The surface this antibody covers on its target, a bacterial protein with a chagasin domain (proteinase inhibitor family I42), is made mostly of an N-terminal loop and nearby strands. It mixes hydrophobic side chains with polar and charged ones.

Target sequence: MLELNLQETNQIFLGERVTITLKEHGSVGIKSKAITNDESIISYVTSNFEYSNATIPMQPGGDGGHRTYVFKANKSGNTTITTQRIFRGRLEHEHNIDIIVTA

The binder is an antibody Fv, which starts as: VH: QVHLQQSGAELMKPGASVKISCKATGYNFTKYYTEWVKQRPGHGLEWLGEIYPSVDLIHYNEKFKGKATFTTDTSSNTAYMQLSSLTSEDSAVYYCSRKFTVNYGSYWGQGTSVTVSS VL: DIVMTQATPSIPVTPGESVSISCRSNKSLVDVNGFNELYWFLQRPGQSPRLLIFRASNRASGVPDRFSGSGSGTAFTLRISRVEAADVGIYFCLQYLQRPYTFGAGTKLELK

Folding the sequences together gives this model.
């Protein structure tokens, strides 16, 4: 599965699964969201959290890592996926990723 | 324009360490994986691993874990690879590249030659 | 680790000929979506690798249509019709299915 481009319009094939990887750090209050704006064109499949690959969470505050979101292209069309960085329950940053699904 | 500029050739002694730089221009490198690749004459290309700075992600090829260490400096848009405990087997050309996204852009640095004298 | 094999280390060619370069894996490269995660690169003398073919059969941007890729599963072929002098170099296949990502040893295309 390939990562989406955050700086360019993404052209992906119908039926393709793609990823977005976002930072999380629960003890610091950093959480993420990745939200499709048209489930009929591209749908959320799953997400998984992994601790930083250099660490096992052995120490207080060492729970930082990343969440990988998986989406599936279901129908030809244009839409966006909105990513969010949430700090202690407040939206800190939002970014729209442009998606074009083609057959 | 996306461009990856690597540091110059290195002549090293066995047992030393070396740090290779890879400066990205034309994009925010923290939003992409940067990969490192080793090329020795007669041994082809070997993937050393990848780093994704904005999400604190590093994957090493297990064969090179402990040999290669990846770091970044986000203020200078630069990735680094350090090779430790150099031997003649570390003599190679080392490339950085921006990992493919769904747009399949292929961007490689010009390579850095490391020569370890025996 | 997935082992990538390019059985032919060198192929001599004359400009205008057609040539095929083989690549095999010890494991299927088909992902969960049915795509073959097999990639072809060209490294010209003194240059960095350049992507030619992605996902077994798709030409990268700016790659002439005389380059074509085929195959599925464990056996793949890069075909070059009407070889030009600029096609001289080493051709690598790469699997991008699972870490560690692995390359074939390369097939050198040389002028006769």
């Amino acid at each position: 599965m390939l990562e989406l481009n955050l700086q360019e319009t993404n052209q992906i094939f119908l039926g393709e699964r793609v990823t977005i990887t976002l930072k999380e750090h629960g003890s610091v209050g950093i959480k993420s969201k990745a939200i499709t704006n048209d489930e009929s064109i591209i749908s959320y499949v799953t997400s998984n959290f992994e601790y930083s690959n250099a660490t096992i969470p052995m120490q207080p505050g060492g729970d930082g890592g990343h969440r990988t979101y998986v989406f599936k292209a279901n129908k030809s069309g244009n839409t966006t996926i909105t990513t969010q960085r949430i700090f202690r329950g407040r939206l800190e940053h939002e970014h729209n990723i442009d998606i074009i699904v083609t057959a | 324009q996306v461009h990856l500029q690597q540091s110059g050739a290195e002549l090293m002694k066995p047992g030393a360490s070396v740090k290779i730089s890879c400066k990205a221009t034309g994009y925010n490198f923290t939003k992409y994986y940067t990969e490192w690749v080793k090329q020795r004459p007669g041994h082809g290309l070997e993937w050393l691993g990848e780093i994704y700075p904005s999400v604190d992600l590093i994957h090493y090829n297990e064969k090179f874990k402990g040999k290669a260490t990846f770091t970044t400096d986000t203020s200078s848009n630069t990735a680094y690879m350090q090779l430790s405990s150099l031997t003649s087997e570390d003599s190679a050309v080392y490339y950085c590249s921006r990992k493919f996204t769904v747009n399949y852009g292929s961007y490689w640095g010009q390579g850095t030659s490391v020569t370890v004298s025996s | 680790d997935i082992v990538m094999t390019q059985a032919t280390p060198s192929i001599p060619v004359t400009p205008g000929e057609s040539v095929s370069i083989s690549c095999r894996s010890n494991k299927s490269l088909v992902d969960v979506n049915g795509f073959n995660e097999l990639y072809w690169f060209l490294q010209r003398p003194g240059q960095s690798p350049r992507l030619l073919i992605f996902r077994a059969s798709n030409r990268a941007s700016g790659v002439p249509d005389r380059f074509s890729g085929s195959g599925s599963g464990t056996a793949f072929t890069l075909r070059i019709s009407r070889v030009e002098a600029a096609d001289v170099g080493i051709y690598f296949c790469l699997q991008y299915l699972q870490r560690p990502y692995t390359f074939g040893a390369g097939t050198k295309l040389e002028l006769k």

Numbering runs sequentially along each chain, with no antibody scheme. Nothing here is measured: every structure and outcome comes from a computational prediction.

In the starting model, heavy-chain CDR-H1 and CDR-H3 meet the target's N-terminal stretch, CDR-H2 lies over target T21 to K23 and H66, and the light chain reaches target E16 and R17. Each mutant is compared with its parent, the best design so far.

## Mutant 1: a hydroxyl in CDR-H2

After heavy-chain Y52→F, the predicted affinity is far lower. The parent's tyrosine rests against target T21. Phenylalanine keeps the ring and drops only the hydroxyl, yet the mutant has no reliable placement on the target. The T21 contact does not explain so large an effect. The tyrosine stays.

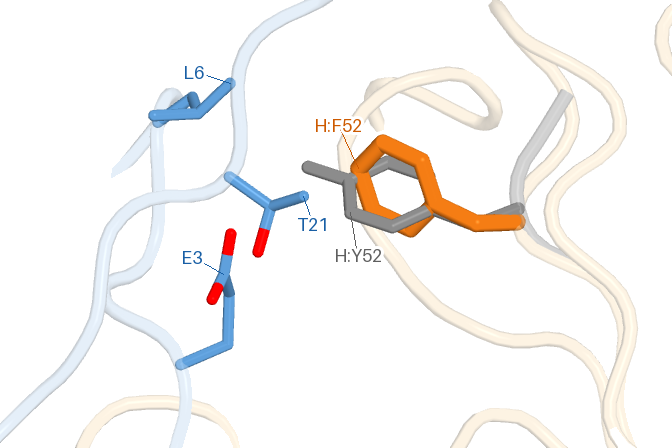
Heavy-chain Y52→F laid onto the parent's pose, with the old side chain gray, the new one orange and target E3, L6 and T21 blue. Dashes in these pictures mark polar contacts in a single prediction; the text goes by what most predictions agree on, which may be fewer bonds.

## Mutant 2: polar residues in two loops

One would expect heavy-chain N28→T + Y52→N + V55→H to bind far more weakly than the parent. Heavy-chain N28 only grazes target Q7, but Y52 meets target T21, and V55 nestles among target T21, L22, K23 and H66. Losing the ring and putting a larger, polar histidine at that spot may spoil the fit of CDR-H2, though the new contacts are too uncertain to read. None of the three is kept.

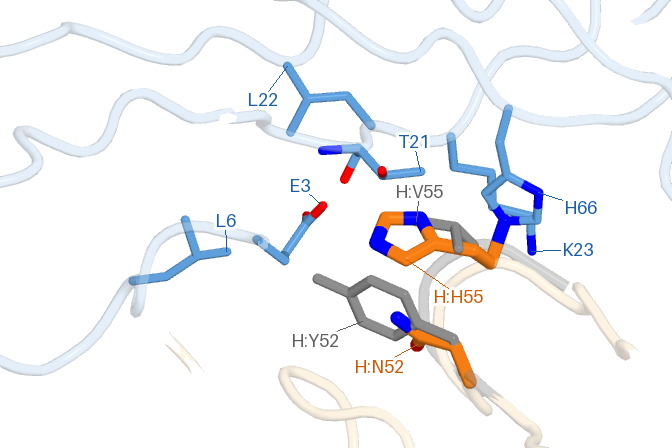
Heavy-chain V55→H + Y52→N with target E3, L6, T21, L22, K23 and H66.

## Mutant 3: alanine in CDR-H2

Next is heavy-chain V55→A, whose predicted binding is far weaker than the parent's. Alanine lacks the two methyl groups that help valine reach target T21, L22, K23 and H66, and no convincing complex emerges. Because this substitution comes alone, it suggests that filling this space matters. The parent is unchanged.

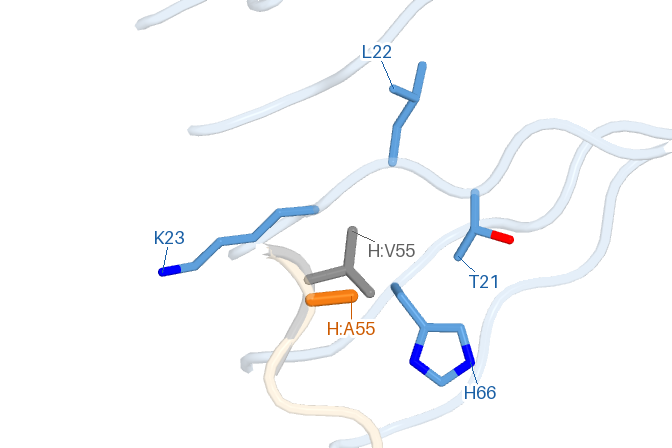
Heavy-chain V55→A laid onto the parent's pose, beside target T21, L22, K23 and H66.

## Mutant 4: moving aromatic rings

Given heavy-chain Y27→S + Y32→L + L57→F, the antibody is predicted to bind far worse. In the parent, heavy-chain Y32 hydrogen-bonds to target N5 and Q7, which a leucine side chain cannot do. Heavy-chain Y27 skims target Q7, and L57 leans on target H66. Lost hydrogen bonds are a plausible cause, but with three changes and no trustworthy pose the blame cannot be assigned. The set is dropped.

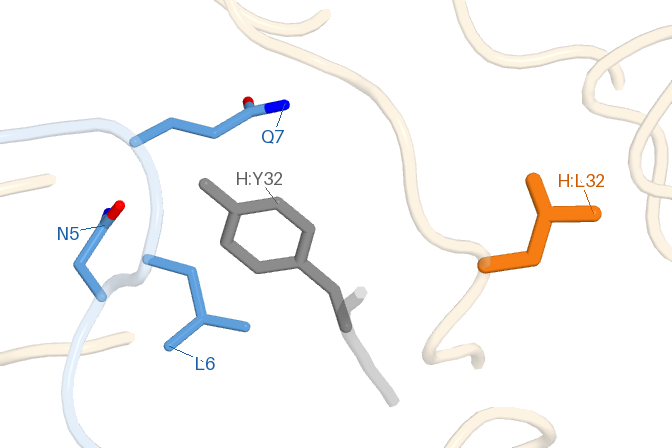
Heavy-chain Y32→L laid onto the parent's pose, near target N5, L6 and Q7.

## Mutant 5: smaller side chains

Here we have heavy-chain Y52→F + V102→A + N103→G, computed to bind far more weakly than the parent. Heavy-chain V102 sits among target L2, L4, N10, I12 and V18 and makes a backbone-to-backbone hydrogen bond with target E3. Its neighbor N103 hydrogen-bonds to target E8 and the T9 backbone. Trimming both could loosen CDR-H3, but the mutant's position is unresolved and Y52→F alone already causes a large drop. The parent stands.

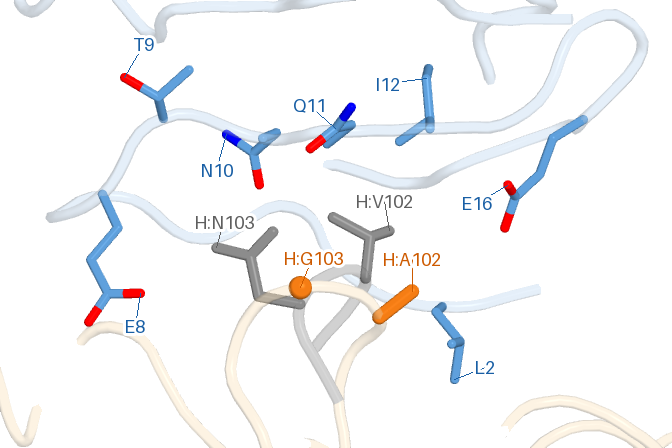
Heavy-chain V102→A + N103→G laid onto the parent's pose, with target L2, E8, T9, N10 and I12.

## Mutant 6: a charge in CDR-L1

After light-chain N33→D, the predicted affinity is higher. The asparagine lies against target E16 and R17 and hydrogen-bonds to R17. Aspartate, similar in shape but negatively charged, stays against R17, hydrogen-bonds to its backbone and forms salt bridges with target R17 and K72. This charge pairing probably explains the gain, which comes even as heavy-chain K31 and Y52 ease away from target L6 and T21. The mutant becomes the parent.

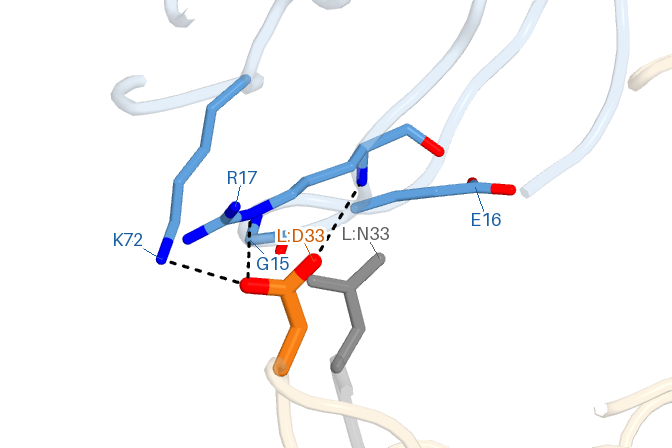
Light-chain N33→D with target G15, E16, R17 and K72.

## Mutant 7: changes on both chains

One would expect heavy-chain Y32→H + V102→A + light-chain V32→I to bind more weakly than the new parent. The histidine only brushes target N5, giving up tyrosine's hydrogen bonds to N5 and Q7. Alanine keeps the backbone bond to target E3 and contact with L4 and N10, but no longer reaches L2, I12 or V18. Isoleucine meets target R17 as valine does.

The heavy-chain losses seem to outweigh new contacts from heavy-chain N28 to target Q7 and from heavy-chain K31 to target L6. Nothing is carried forward.

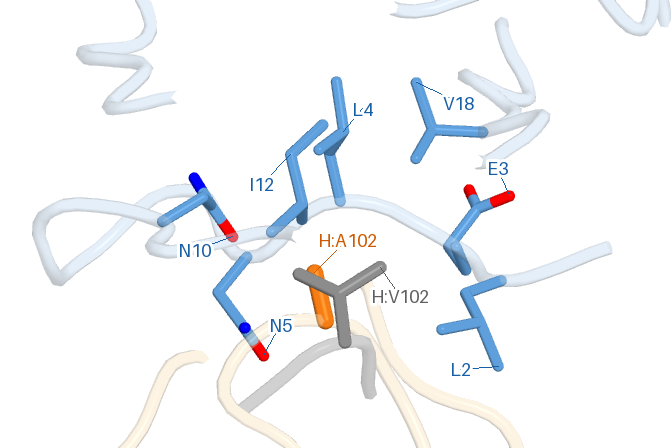
Heavy-chain V102→A among target L2, E3, L4, N10, I12 and V18.

## Mutant 8: loops and framework

The mutant here is heavy-chain Y52→N + R98→S + light-chain F54→Y, and its modelled binding is far weaker than the parent's. Heavy-chain Y52 now has only glancing contact with target E3, L6 and T21, as heavy-chain R98 has with target N5. Light-chain F54, in the framework, lies against target F13. The mutant cannot be placed reliably, and these modest contacts do not show why. It is set aside.

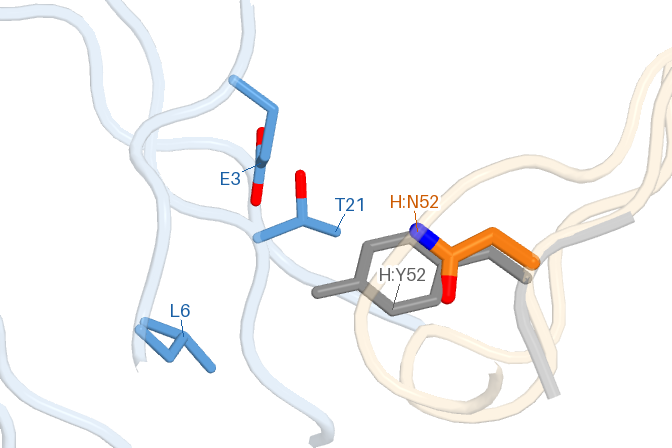
Heavy-chain Y52→N laid onto the parent's pose, near target E3, L6 and T21.

## Mutant 9: rings out, a ring in

With heavy-chain Y33→L + R98→Y + light-chain F54→I, the antibody is expected to bind far worse. Heavy-chain Y33 skims target E3 and T21, heavy-chain R98 skims target N5, and light-chain F54 offers its ring to target F13. No clear binding mode survives. Losing the aromatic pairing may hurt, or R98 may help shape CDR-H3 from its base, but neither idea is tested alone. The parent remains.

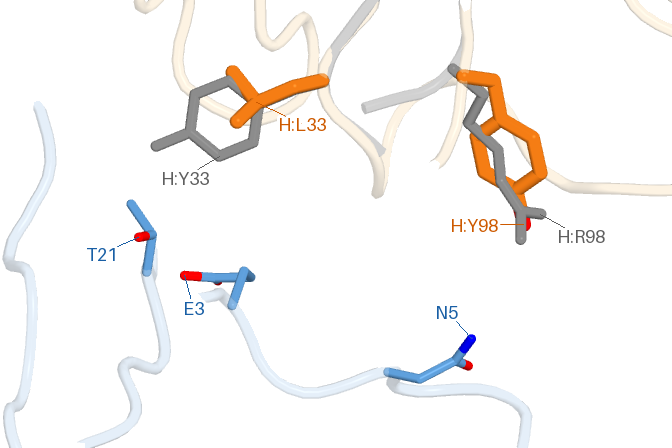
Heavy-chain Y33→L + R98→Y laid onto the parent's pose, with target E3, N5 and T21.

## Mutant 10: similar shapes

Now consider heavy-chain V55→T + light-chain V32→I + D33→N, predicted to bind far more weakly than the parent. Threonine brings a hydroxyl to where valine meets target T21, L22 and H66, and isoleucine adds bulk beside target R17. Returning to asparagine removes the charge that pairs with target R17 and K72. The new arrangement is uncertain, but the result suggests that keeping shape is not enough when polarity and charge change. All three are discarded.

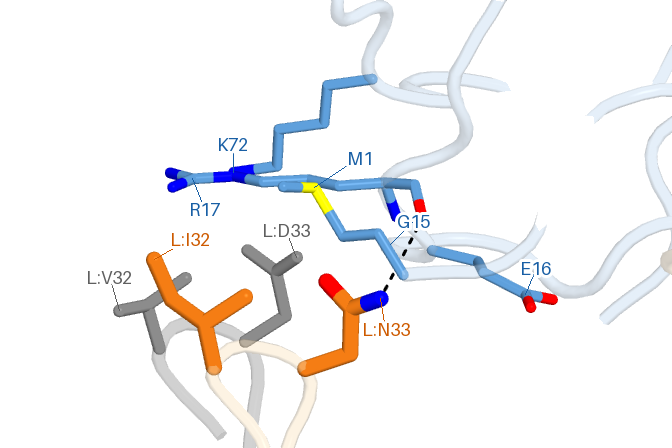
Light-chain D33→N + V32→I with target M1, G15, E16, R17 and K72.

## Mutant 11: leucine in CDR-H3

After heavy-chain V102→L, the computed affinity is far lower. Valine fits among target L2, L4, N10, I12 and V18 while its backbone bonds to E3, whereas the leucine mutant yields no dependable pose. Leucine is also hydrophobic, but it is longer and branches farther from the backbone, so it may crowd the site or displace that bond. Valine stays.

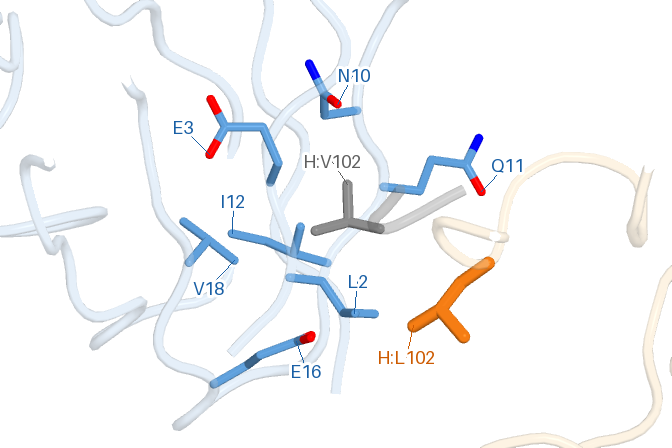
Heavy-chain V102→L laid onto the parent's pose, among target L2, E3, N10, I12 and V18.

## Mutant 12: arginine and two tyrosines

One would expect heavy-chain Y52→R + H59→Y + N103→Y to bind far more weakly than the parent. Heavy-chain H59 hydrogen-bonds to target E50, and heavy-chain N103 to target E8 and the backbones of T9 and Q11. Tyrosine may be too long to reproduce these bonds, while the arginine adds charge near target E3, L6 and T21. The mutant's contacts are undetermined and the effects cannot be separated. The parent is retained.

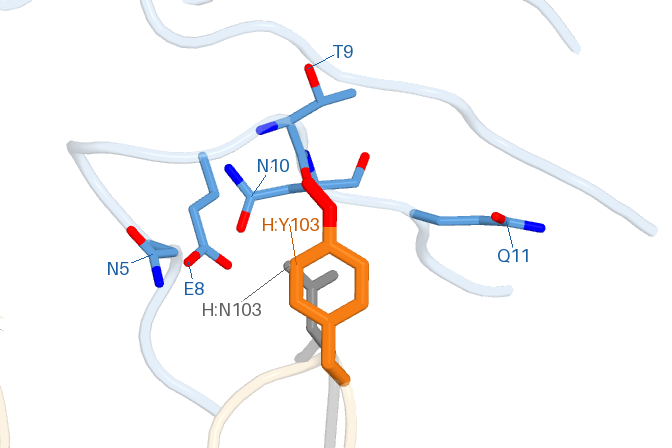
Heavy-chain N103→Y with target N5, E8, T9, N10 and Q11.

## Mutant 13: all three heavy-chain loops

This time it is heavy-chain Y32→T + S54→N + Y104→E, whose predicted binding is far weaker than the parent's. Threonine is probably too short for tyrosine's hydrogen bonds to target N5 and Q7. Glutamate puts a charge where a ring covers hydrophobic target L2, and heavy-chain S54 only just reaches target K23. Either tyrosine loss could matter, but there is no firm structure to check. The set is not kept.

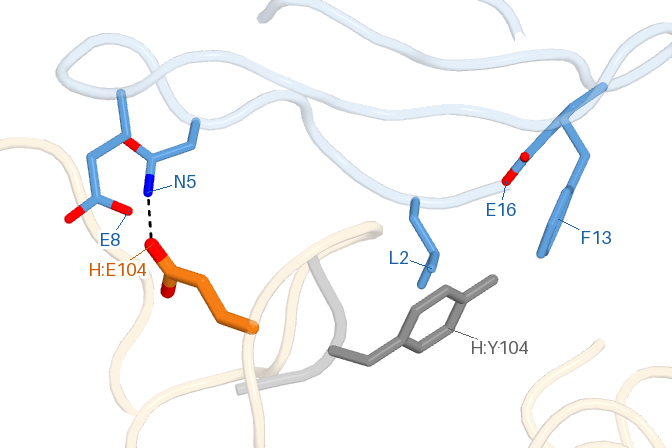
Heavy-chain Y104→E with target L2, N5, E8, F13 and E16.

## Mutant 14: tyrosine in CDR-H1

Given heavy-chain K31→Y, the antibody is predicted to bind about the same. Lysine hardly reaches target L6, while tyrosine lies against both L6 and Q7. Elsewhere, heavy-chain N28 gains a backbone hydrogen bond to target Q7, and heavy-chain Y52 now touches and hydrogen-bonds to target E3. The added contacts bring no clear predicted benefit, so the parent keeps its lysine.

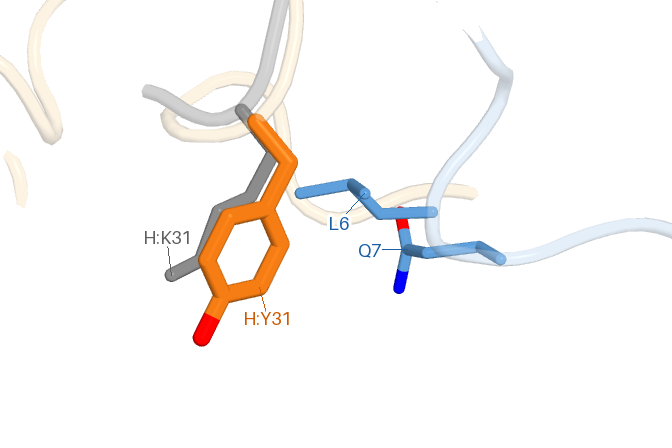
Heavy-chain K31→Y beside target L6 and Q7.

## Mutant 15: CDR-H1 and CDR-H3 together

Here we have heavy-chain K31→Y + F100→L + T101→S, computed to bind more strongly than the parent. The tyrosine again covers target L6 and Q7, and leucine, like phenylalanine, only grazes target L2. Serine hydrogen-bonds to target N5, where threonine simply rests against it.

The neighbors shift too. Heavy-chain Y32 trades its hydrogen bond to target N5 for one to E8, heavy-chain R98 gains a salt bridge with that same glutamate, and heavy-chain V102 loses contact with target I12. Since K31→Y alone makes little difference, the CDR-H3 substitutions probably contribute, perhaps through this polar network, though neither is isolated. All three are carried forward.

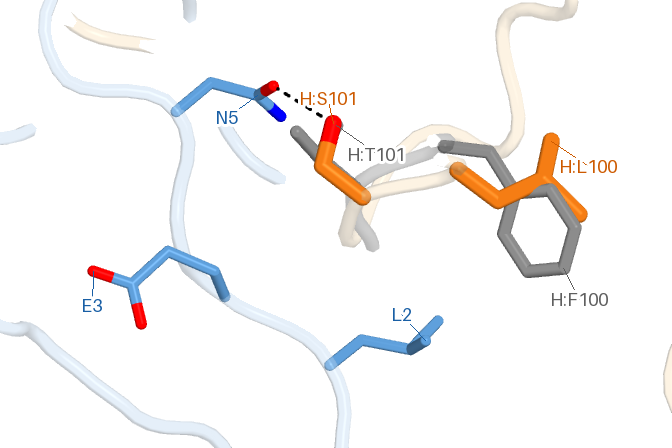
Heavy-chain T101→S + F100→L with target L2, E3 and N5.

## The resulting design

Mutant 15 is the best overall, carrying heavy-chain K31→Y + F100→L + T101→S + light-chain N33→D. It is predicted to bind far better than the starting antibody, with moderate confidence in the modelled interface.

Final sequence: VH: QVHLQQSGAELMKPGASVKISCKATGYNFTYYYTEWVKQRPGHGLEWLGEIYPSVDLIHYNEKFKGKATFTTDTSSNTAYMQLSSLTSEDSAVYYCSRKLSVNYGSYWGQGTSVTVSS VL: DIVMTQATPSIPVTPGESVSISCRSNKSLVDVDGFNELYWFLQRPGQSPRLLIFRASNRASGVPDRFSGSGSGTAFTLRISRVEAADVGIYFCLQYLQRPYTFGAGTKLELK

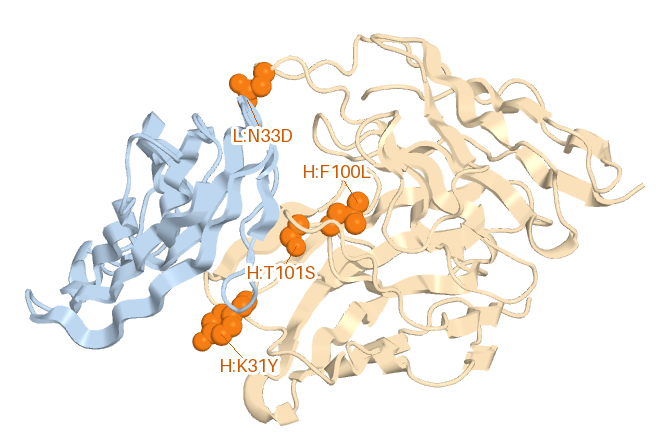
The whole final complex, with the target pale blue, the antibody pale orange and the side chains that differ from the start as orange spheres.

## What this target wants

The predictions favor compact hydrophobic side chains at two spots: heavy-chain V102 among target L2, L4, N10 and V18, and heavy-chain V55 against target T21 to K23 and H66. Size appears to matter, since leucine at 102 and alanine at 55 each sharply reduce predicted binding on their own.

Around these, they favor complementary charges. The clearest case is light-chain D33 facing target R17 and K72. The final model also pairs light-chain R55 with target E16, heavy-chain D56 with target K23, and heavy-chain R98 with target E8. The target's N-terminal stretch takes hydrogen bonds from heavy-chain Y32, S101 and N103, while the rings of heavy-chain Y104 and light-chain F54 cover target F13, though these positions are only varied in combination.

The predictions argue against resizing the two valines, neutralizing light-chain D33 or replacing heavy-chain Y32. They also favor keeping heavy-chain Y52, where even removing the hydroxyl is costly despite the residue's modest contacts.